# Interface mutations in a minibinder against ribosomal protein uS8c

The minibinder covered a largely nonpolar surface of strands and adjoining loops, edged by polar and basic residues, on the small ribosomal subunit protein uS8c. All complexes were computer models, and all binding outcomes were predicted from them rather than measured.

Target sequence: MINDTIADMLTRLRNAHLANKPSVVLRATRVTRNIAQLLFQEGFLSNIEPEANGMFEVSLKSSVKTFQRVSTPGVRMYVNHKELPRVLNGMGVAIISTSQGIMTEKKARALGIGGEVLCYLW

Starting design: PFNQISLIKALTEVLEKYPDDEEAEKELEKAFKRYFREAKKNPKLYPDFGGVDYSGADDAELKAAAKKLAKKFLEASAEYRKEHQ

This is the structural model for those sequences.
């Protein structure tokens, strides 16, 4: 479920991407570190620095063409597992917050669960 | 309402169903224009897309932005297909 911490993280990532910044500093929580690790595994981050003083820095790949927020605190976007978006036939990825954690739409589909669509990248 | 989930579904369907790049580009542009018109009506309910300031743009600017995004989208899709075919 999107909250102030996740919303802050997604806003920082999006703003850094739009400004073509090579990196961005994020607040370090269990959830933000999990999202960052997922983005790294999916090829959208090139590096994740160790946390210090409640913050950590991530390096953005210049090859990412679009970072698009979907769910916001003011307008939440939920889907069931049958409605999970296939982002551009595999070209992109959707990040889903589910009852079992934050994961890609591919993993959520494999588990047969839906959730809140946080963002998509391509 | 035509929201972000509707948009990505429409874009994906266009890429699946239209083998001709010229037809695909036109359909992608229609989807982006549809989204921008809804976003302009209710800017607070729609996250901005692709850096487009749809709340301050006139119809001609939104049409141009939709065309530009459709071309970028189609180019990215073609590049992806080359790498995965």
């Amino acid at each position: 479920m999107i909250n102030d911490t996740i919303a802050d993280m997604l806003t920082r990532l999006r703003n850094a991407h739009l400004a073509n910044k090579p990196s961005v500093v994020l607040r370090a929580t269990r959830v933000t570190r999990n999202i960052a690790q997922l983005l790294f595994q999916e090829g959208f981050l090139s590096n994740i620095e160790p946390e210090a003083n409640g913050m950590f820095e991530v390096s953005l790949k210049s090859s990412v063409k679009t970072f698009q927020r979907v769910s916001t605190p003011g307008v939440r976007m939920y889907v069931n597992h049958k409605e999970l978006p296939r982002v551009l036939n595999g070209m992109g990825v959707a990040i889903i917050s589910t009852s079992q954690g934050i994961m890609t739409e591919k993993k959520a589909r494999a588990l047969g669960i839906g959730g809140e669509v946080l963002c998509y990248l391509w | 309402p035509f929201n972000q989930i509707s948009l990505i579904k429409a874009l994906t369907e266009v890429l699946e169903k239209y083998p001709d790049d010229e037809e695909a580009e036109k359909e992608l542009e229609k989807a982006f224009k549809r989204y921008f018109r809804e976003a302009k009506k209710n800017p607070k309910l729609y996250p901005d897309f692709g850096g487009v300031d749809y709340s301050g743009a006139d119809d001609a600017e939104l049409k141009a932005a939709a065309k530009k995004l459709a071309k970028k989208f189609l180019e990215a899709s073609a590049e992806y297909r080359k790498e995965h075919q």

The binder's helix 1 ran from target Q68, V70 and M77 to the target loop spanning P85 to N89. A binder loop lay against target T72 and V75, and helix 3 faced target K65, L88, M91 and W122. Each mutant was made from, and compared with, the working design, meaning the best sequence up to that point.

## 1. Q4F and F73W

Q4, in helix 1, lay against target Q68 and V70 and hydrogen-bonded to the R69 backbone, while F73, in helix 3, contacted target L88 and W122. Set against the starting design, the mutant was predicted to be a far weaker binder. It could not be placed reliably on the target, and the effects of the two enlargements were inseparable.

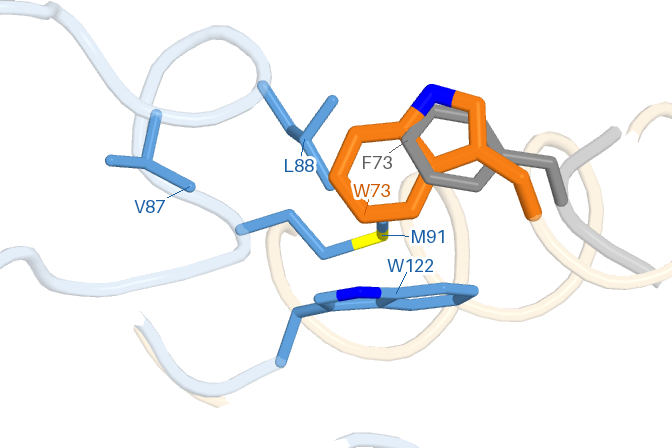
F73W, with the mutant superposed on the earlier pose, showing the old side chain in gray, the new in orange, and target V87, L88, M91 and W122 in blue. In every panel, a dashed line is a polar contact in that particular model; the discussion ignores those that don't recur across predictions.

## 2. Q4H and L45I

Histidine replaced the glutamine bonded to target R69, and isoleucine replaced a loop leucine touching target V75. The prediction was a probable loss in affinity. No dependable pose emerged. Histidine may not have reproduced the amide's bonding geometry, although L45I could also have contributed.

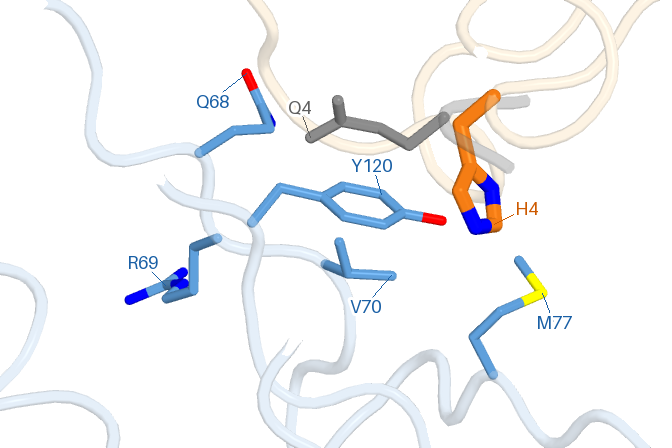
Q4H with target Q68, R69, V70, M77 and Y120.

## 3. T12N and A76V

T12, in helix 1, hydrogen-bonded to the backbone of target R86 and L88, and A76, in helix 3, touched target M91 and W122. In the modeled complex, the pair was affinity-enhancing. N12 kept those bonds and added one to the target N89 backbone, while V76 met L88 and W122, although binder D48 lost its salt bridge to target R14. Fuller bonding and packing along the target loop plausibly outweighed that loss. Both mutations entered the working design.

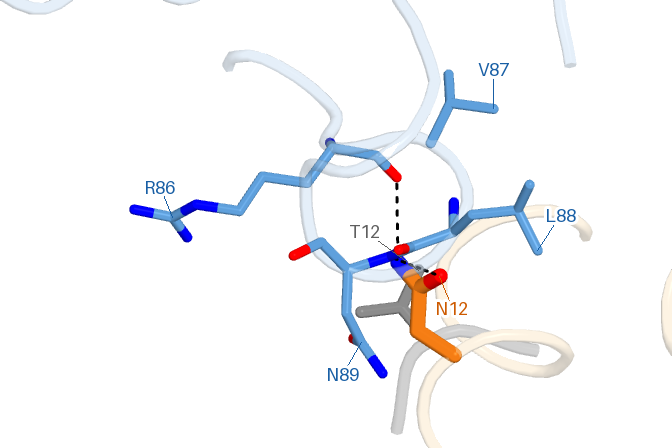
T12N with target R86, V87, L88 and N89.

## 4. Q4W and F73Y

Q4 contacted target Q68, R69, V70 and Y120, and F73 rested on target L88 and W122. Under these mutations, predicted affinity held steady, and neither was retained. W4 gave up the hydrogen bonds but spread across target V70, M77, P85, V117 and Y120, while Y73 added a hydrogen bond to Y120. Either gain might have offset the lost polar contacts.

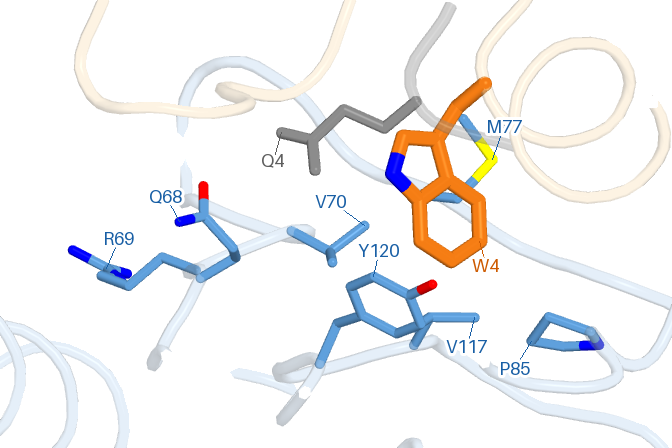
Q4W with target Q68, R69, V70, M77, P85, V117 and Y120.

## 5. F73V

Valine replaced the aromatic ring lying against target L88 and W122. Relative to the working design, the mutant was predicted to bind far more strongly. V73 kept both partners, and binder L11, N12 and L15 gained packing against target L88. The smaller side chain probably let helix 1 settle around that leucine. F73V was carried forward.

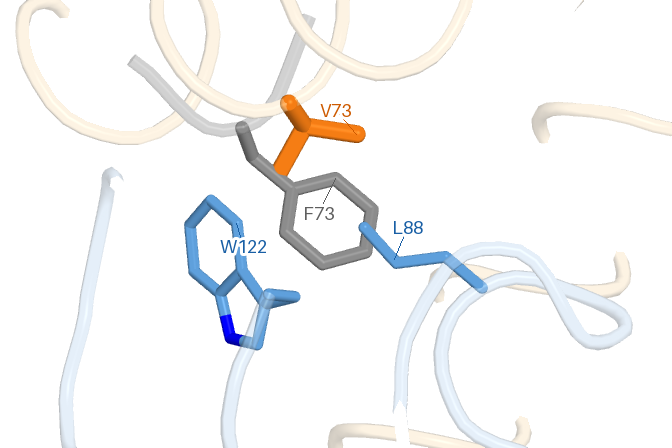
F73V with target L88 and W122.

## 6. L69F

L69, in helix 3, only grazed target T66 and W122. The models suggested no real difference in affinity, so leucine stayed. F69 made fuller contact with T66, but small losses elsewhere, including binder N12 packing against target L88, may have cancelled any benefit.

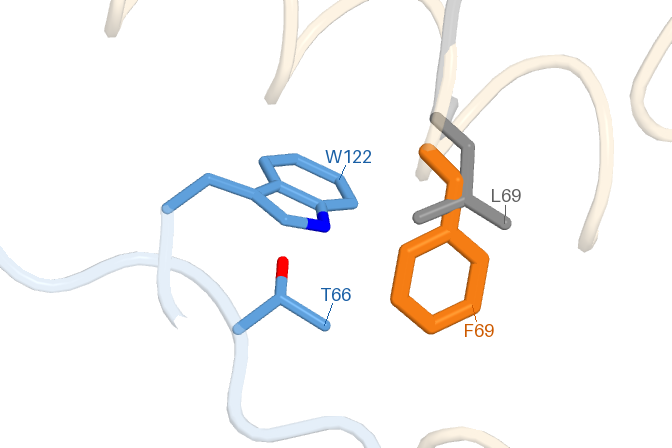
L69F with target T66 and W122.

## 7. S77M and E79R

In helix 3, S77 touched target M91 and E79 formed a salt bridge with target K65. The double mutation was computed to be affinity-reducing. M77 still met M91, whereas R79 hydrogen-bonded to the target S63 backbone. Charge reversal beside K65 was a likely cost, though it was not tested alone.

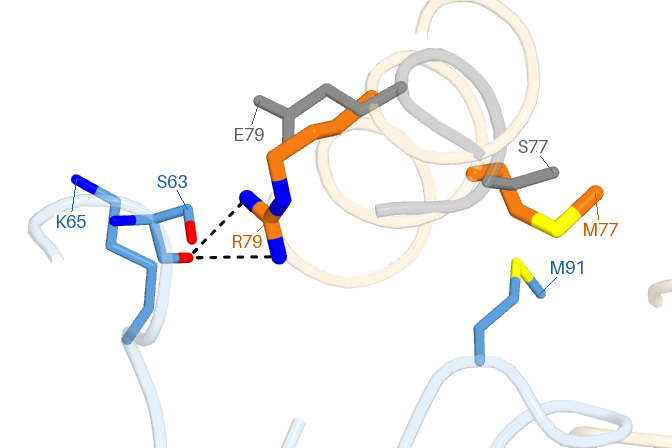
E79R and S77M with target S63, K65 and M91.

## 8. L15R

L15, in helix 1, leaned on target L88. With arginine there, predicted affinity fell sharply. The models gave no trustworthy pose, possibly because a long, charged side chain could not substitute for nonpolar contact between two leucines.

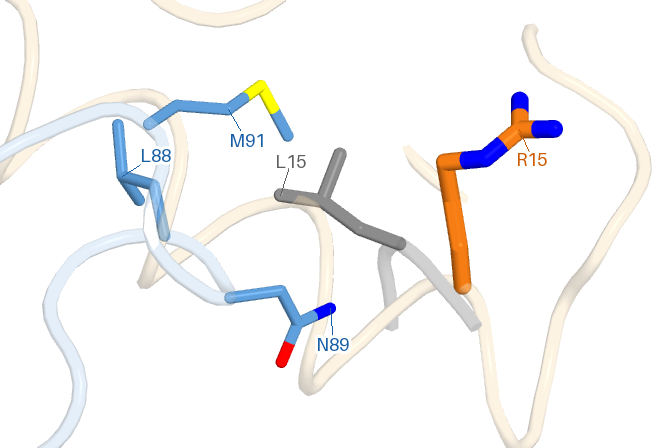
L15R, with the mutant superposed on the earlier pose, beside target L88, N89 and M91.

## 9. N12T

Threonine was restored where N12 bonded to the backbone of target R86, L88 and N89. The mutant was a weaker predicted binder than the working design. T12 no longer hydrogen-bonded to N89, and binder L11 and V76 lost contact with target L88. This reversion isolated a contribution from asparagine, whose amide probably bridged more of the loop than a hydroxyl could.

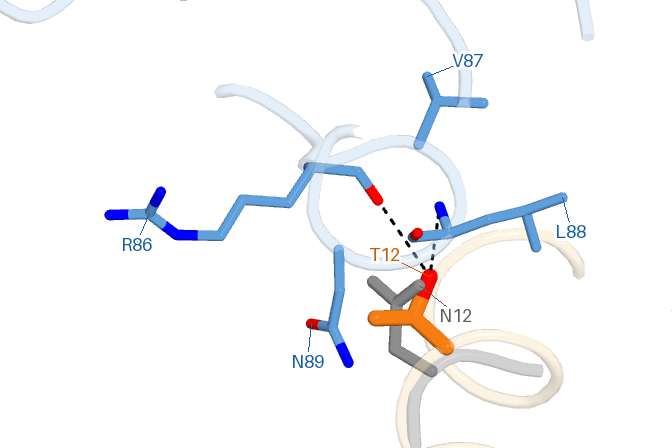
N12T with target R86, V87, L88 and N89.

## 10. E16A

E16, in helix 1, lay against target N89. The prediction was that truncation probably left affinity unchanged. A16 scarcely reached N89, suggesting that this contact mattered little. The working design kept glutamate.

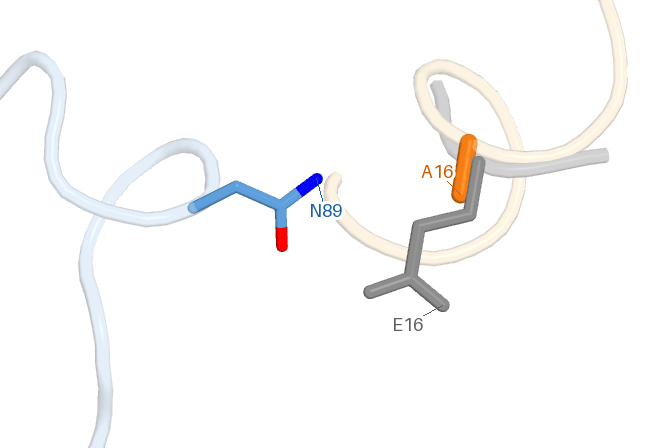
E16A with target N89.

## 11. N12Q and Y80L

N12 bonded along the target loop from R86 to N89, and Y80, in helix 3, covered target M91. Together the mutations were modeled as strongly affinity-reducing. The pose was uncertain, so contacts offered no explanation. An extra methylene could have misplaced the amide, or removing the ring could have uncovered M91.

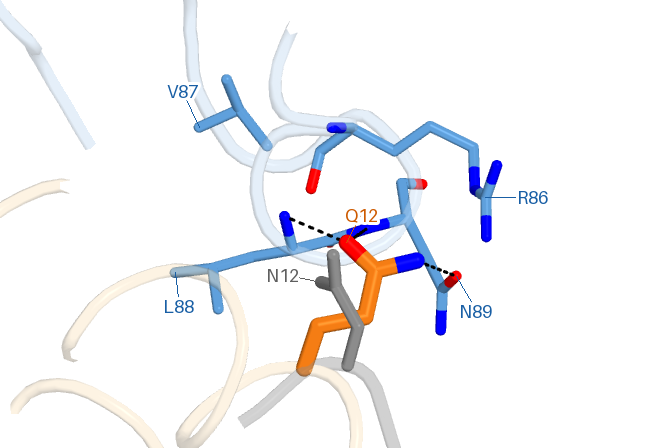
N12Q with target R86, V87, L88 and N89.

## 12. Q4I

Q4 hydrogen-bonded to target Q68, R69 and Y120 and touched V70. Under Q4I, computed affinity went down. I4 preserved packing with Q68 and V70 but made no hydrogen bonds, and binder E75 lost its salt bridge to target K65. That packing alone was apparently insufficient.

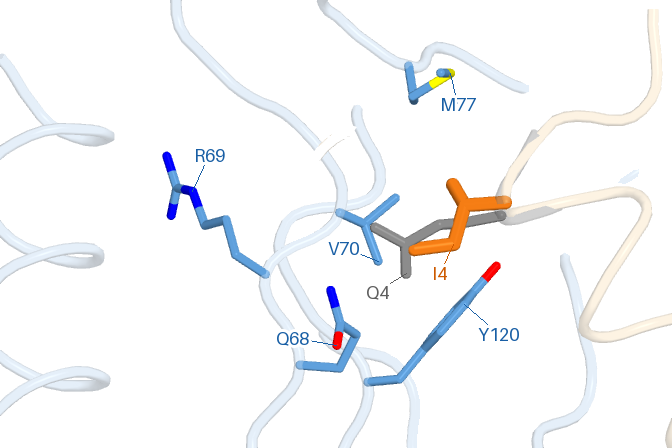
Q4I with target Q68, R69, V70, M77 and Y120.

## 13. I5P

I5, near the start of helix 1, contacted target M77 and V79. The proline mutant was expected to bind more weakly than the working design. P5 retained only M77, and binder N3 and I8 parted from target M77 and V87, respectively. Proline's short reach and constrained backbone may have unseated this end of the helix.

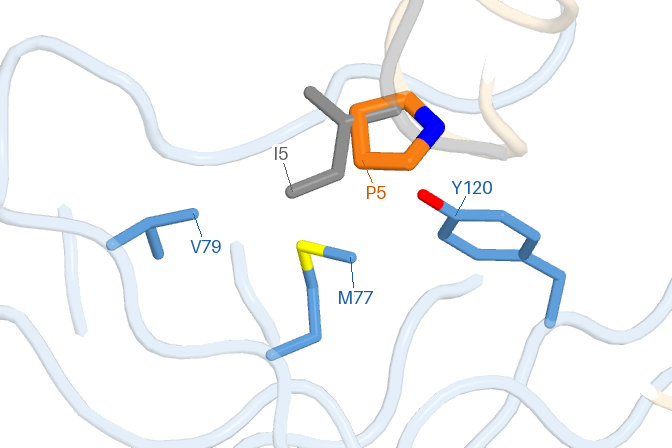
I5P with target M77, V79 and Y120.

## 14. S77R

S77, in helix 3, sat against target M91. The models indicated a probable gain in affinity. R77 touched the same methionine and found no new partner, so the contacts did not explain the result, although its longer aliphatic stem might have covered M91 better. S77R joined the working design.

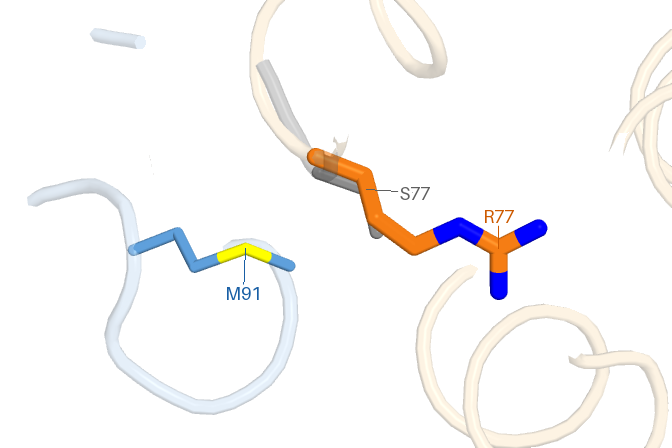
S77R with target M91.

## 15. L11D

L11, in helix 1, belonged to the nonpolar cluster around target L88. Aspartate was predicted to be a strongly affinity-reducing substitution. D11 made no consistent target contact, the binder shifted, and its Q4 lost the bond to target R69. The cost of burying a carboxylate beside leucine likely drove the movement.

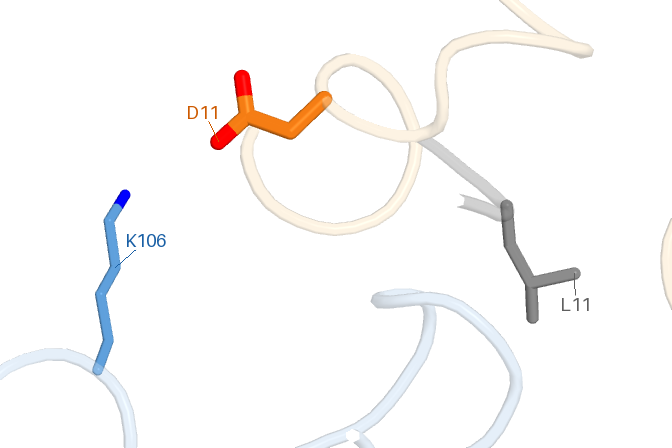
L11D, with the earlier binder superposed on the new pose, shown with target K106.

## 16. Q4Y and G51A

Q4 hydrogen-bonded to target Q68 and R69, whereas the binder's loop residue G51 had no persistent partner. With both mutations, predicted affinity dropped steeply. Y4 still bonded to Q68 and reached Y120, but lost the R69 backbone bond, and A51 also lacked a steady contact. The ring may have displaced helix 1, though loop strain from replacing glycine could not be excluded.

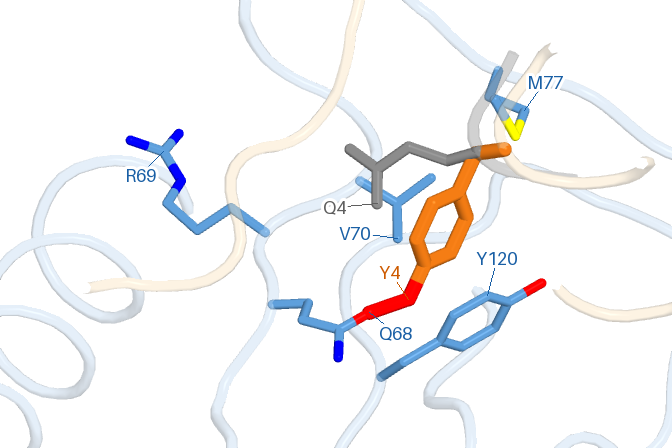
Q4Y with target Q68, R69, V70, M77 and Y120.

## 17. Q4F and L69Q

Q4 engaged target Q68, R69 and V70, while L69 brushed target T66 and W122. Compared with the working design, this was a much weaker binder in the models. F4 lay against Q68, V70 and Y120 without hydrogen bonds, and binder Q69 hardly reached T66. The lost bonds were a plausible cause, but this pair alone could not establish it.

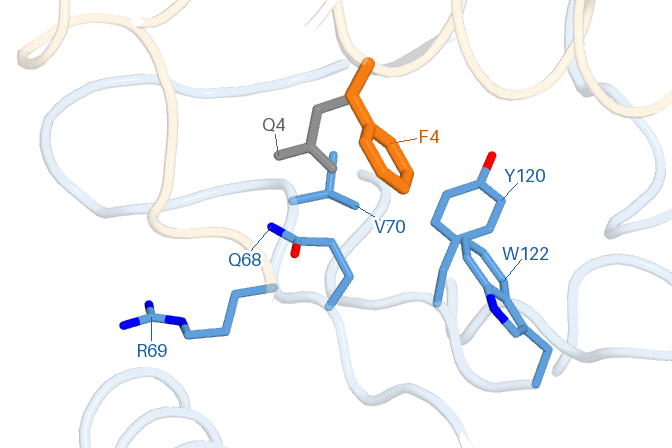
Q4F with target Q68, R69, V70, Y120 and W122.

## 18. I5M and E79N

I5 touched target M77, and E79 paired with target K65. The computed result was a likely loss in affinity. M5 extended to target P85, but N79 had no stable partner. As with E79R, loss of the salt bridge was a reasonable explanation, again confounded by a second mutation.

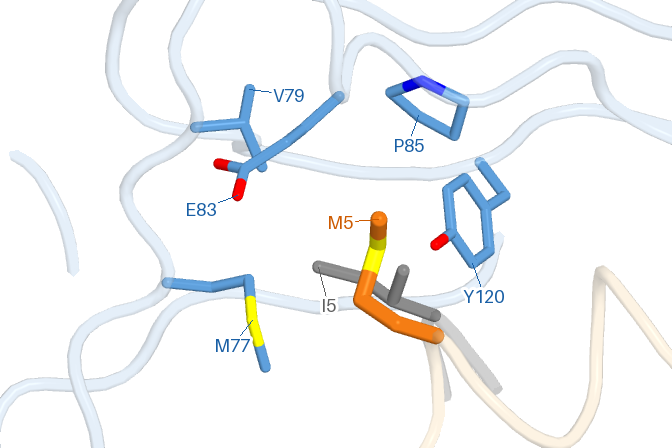
I5M with target M77, V79, E83, P85 and Y120.

## 19. Q4F

Phenylalanine alone replaced the glutamine bonded to target Q68 and R69. In the modeled complex, the change was strongly affinity-reducing. F4 contacted target V70, M77 and Y120 without hydrogen bonding, and binder N3, I8 and P47 lost target M77, V87 and T72, respectively. Q4F was thus sufficient for a large loss. The tolerated Q4W mutant had shed the same neighboring contacts, so its broader ring, its accompanying F73Y or its earlier background may have made the difference.

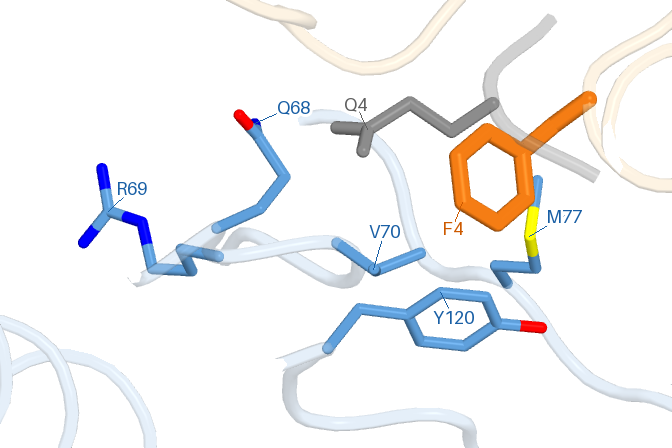
Q4F with target Q68, R69, V70, M77 and Y120.

## Final design and target preferences

The best design carried T12N, F73V, A76V and S77R. It had a confidently modeled interface and was predicted to bind far better than the starting design.

Final sequence: PFNQISLIKALNEVLEKYPDDEEAEKELEKAFKRYFREAKKNPKLYPDFGGVDYSGADDAELKAAAKKLAKKVLEVRAEYRKEHQ

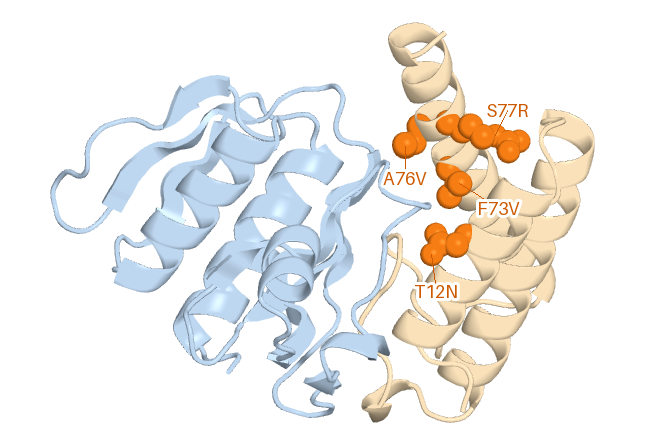
The final complex, with the target in pale blue, the binder in pale orange, and side chains differing from the start as orange spheres.

The predictions favored a close-fitting nonpolar collar around target L88, built from binder L11, L15, V73 and V76, with the two valines also meeting target W122. Compact valine was much preferred to phenylalanine at position 73, whereas V76 was never tested alone. Amides suited the target's accessible backbone, with asparagine at binder position 12 along R86 to N89 and glutamine at position 4 beside Q68 and R69. In helix 3, arginine was preferred to serine at position 77 against target M91, and paired mutations tentatively supported glutamate at position 79 opposite target K65.

Binder positions 16 and 69 tolerated the single substitutions tried. The models argued against charge at positions 11 and 15, proline in place of isoleucine at position 5, and exchanging the hydrogen bonds of Q4 for nonpolar packing alone.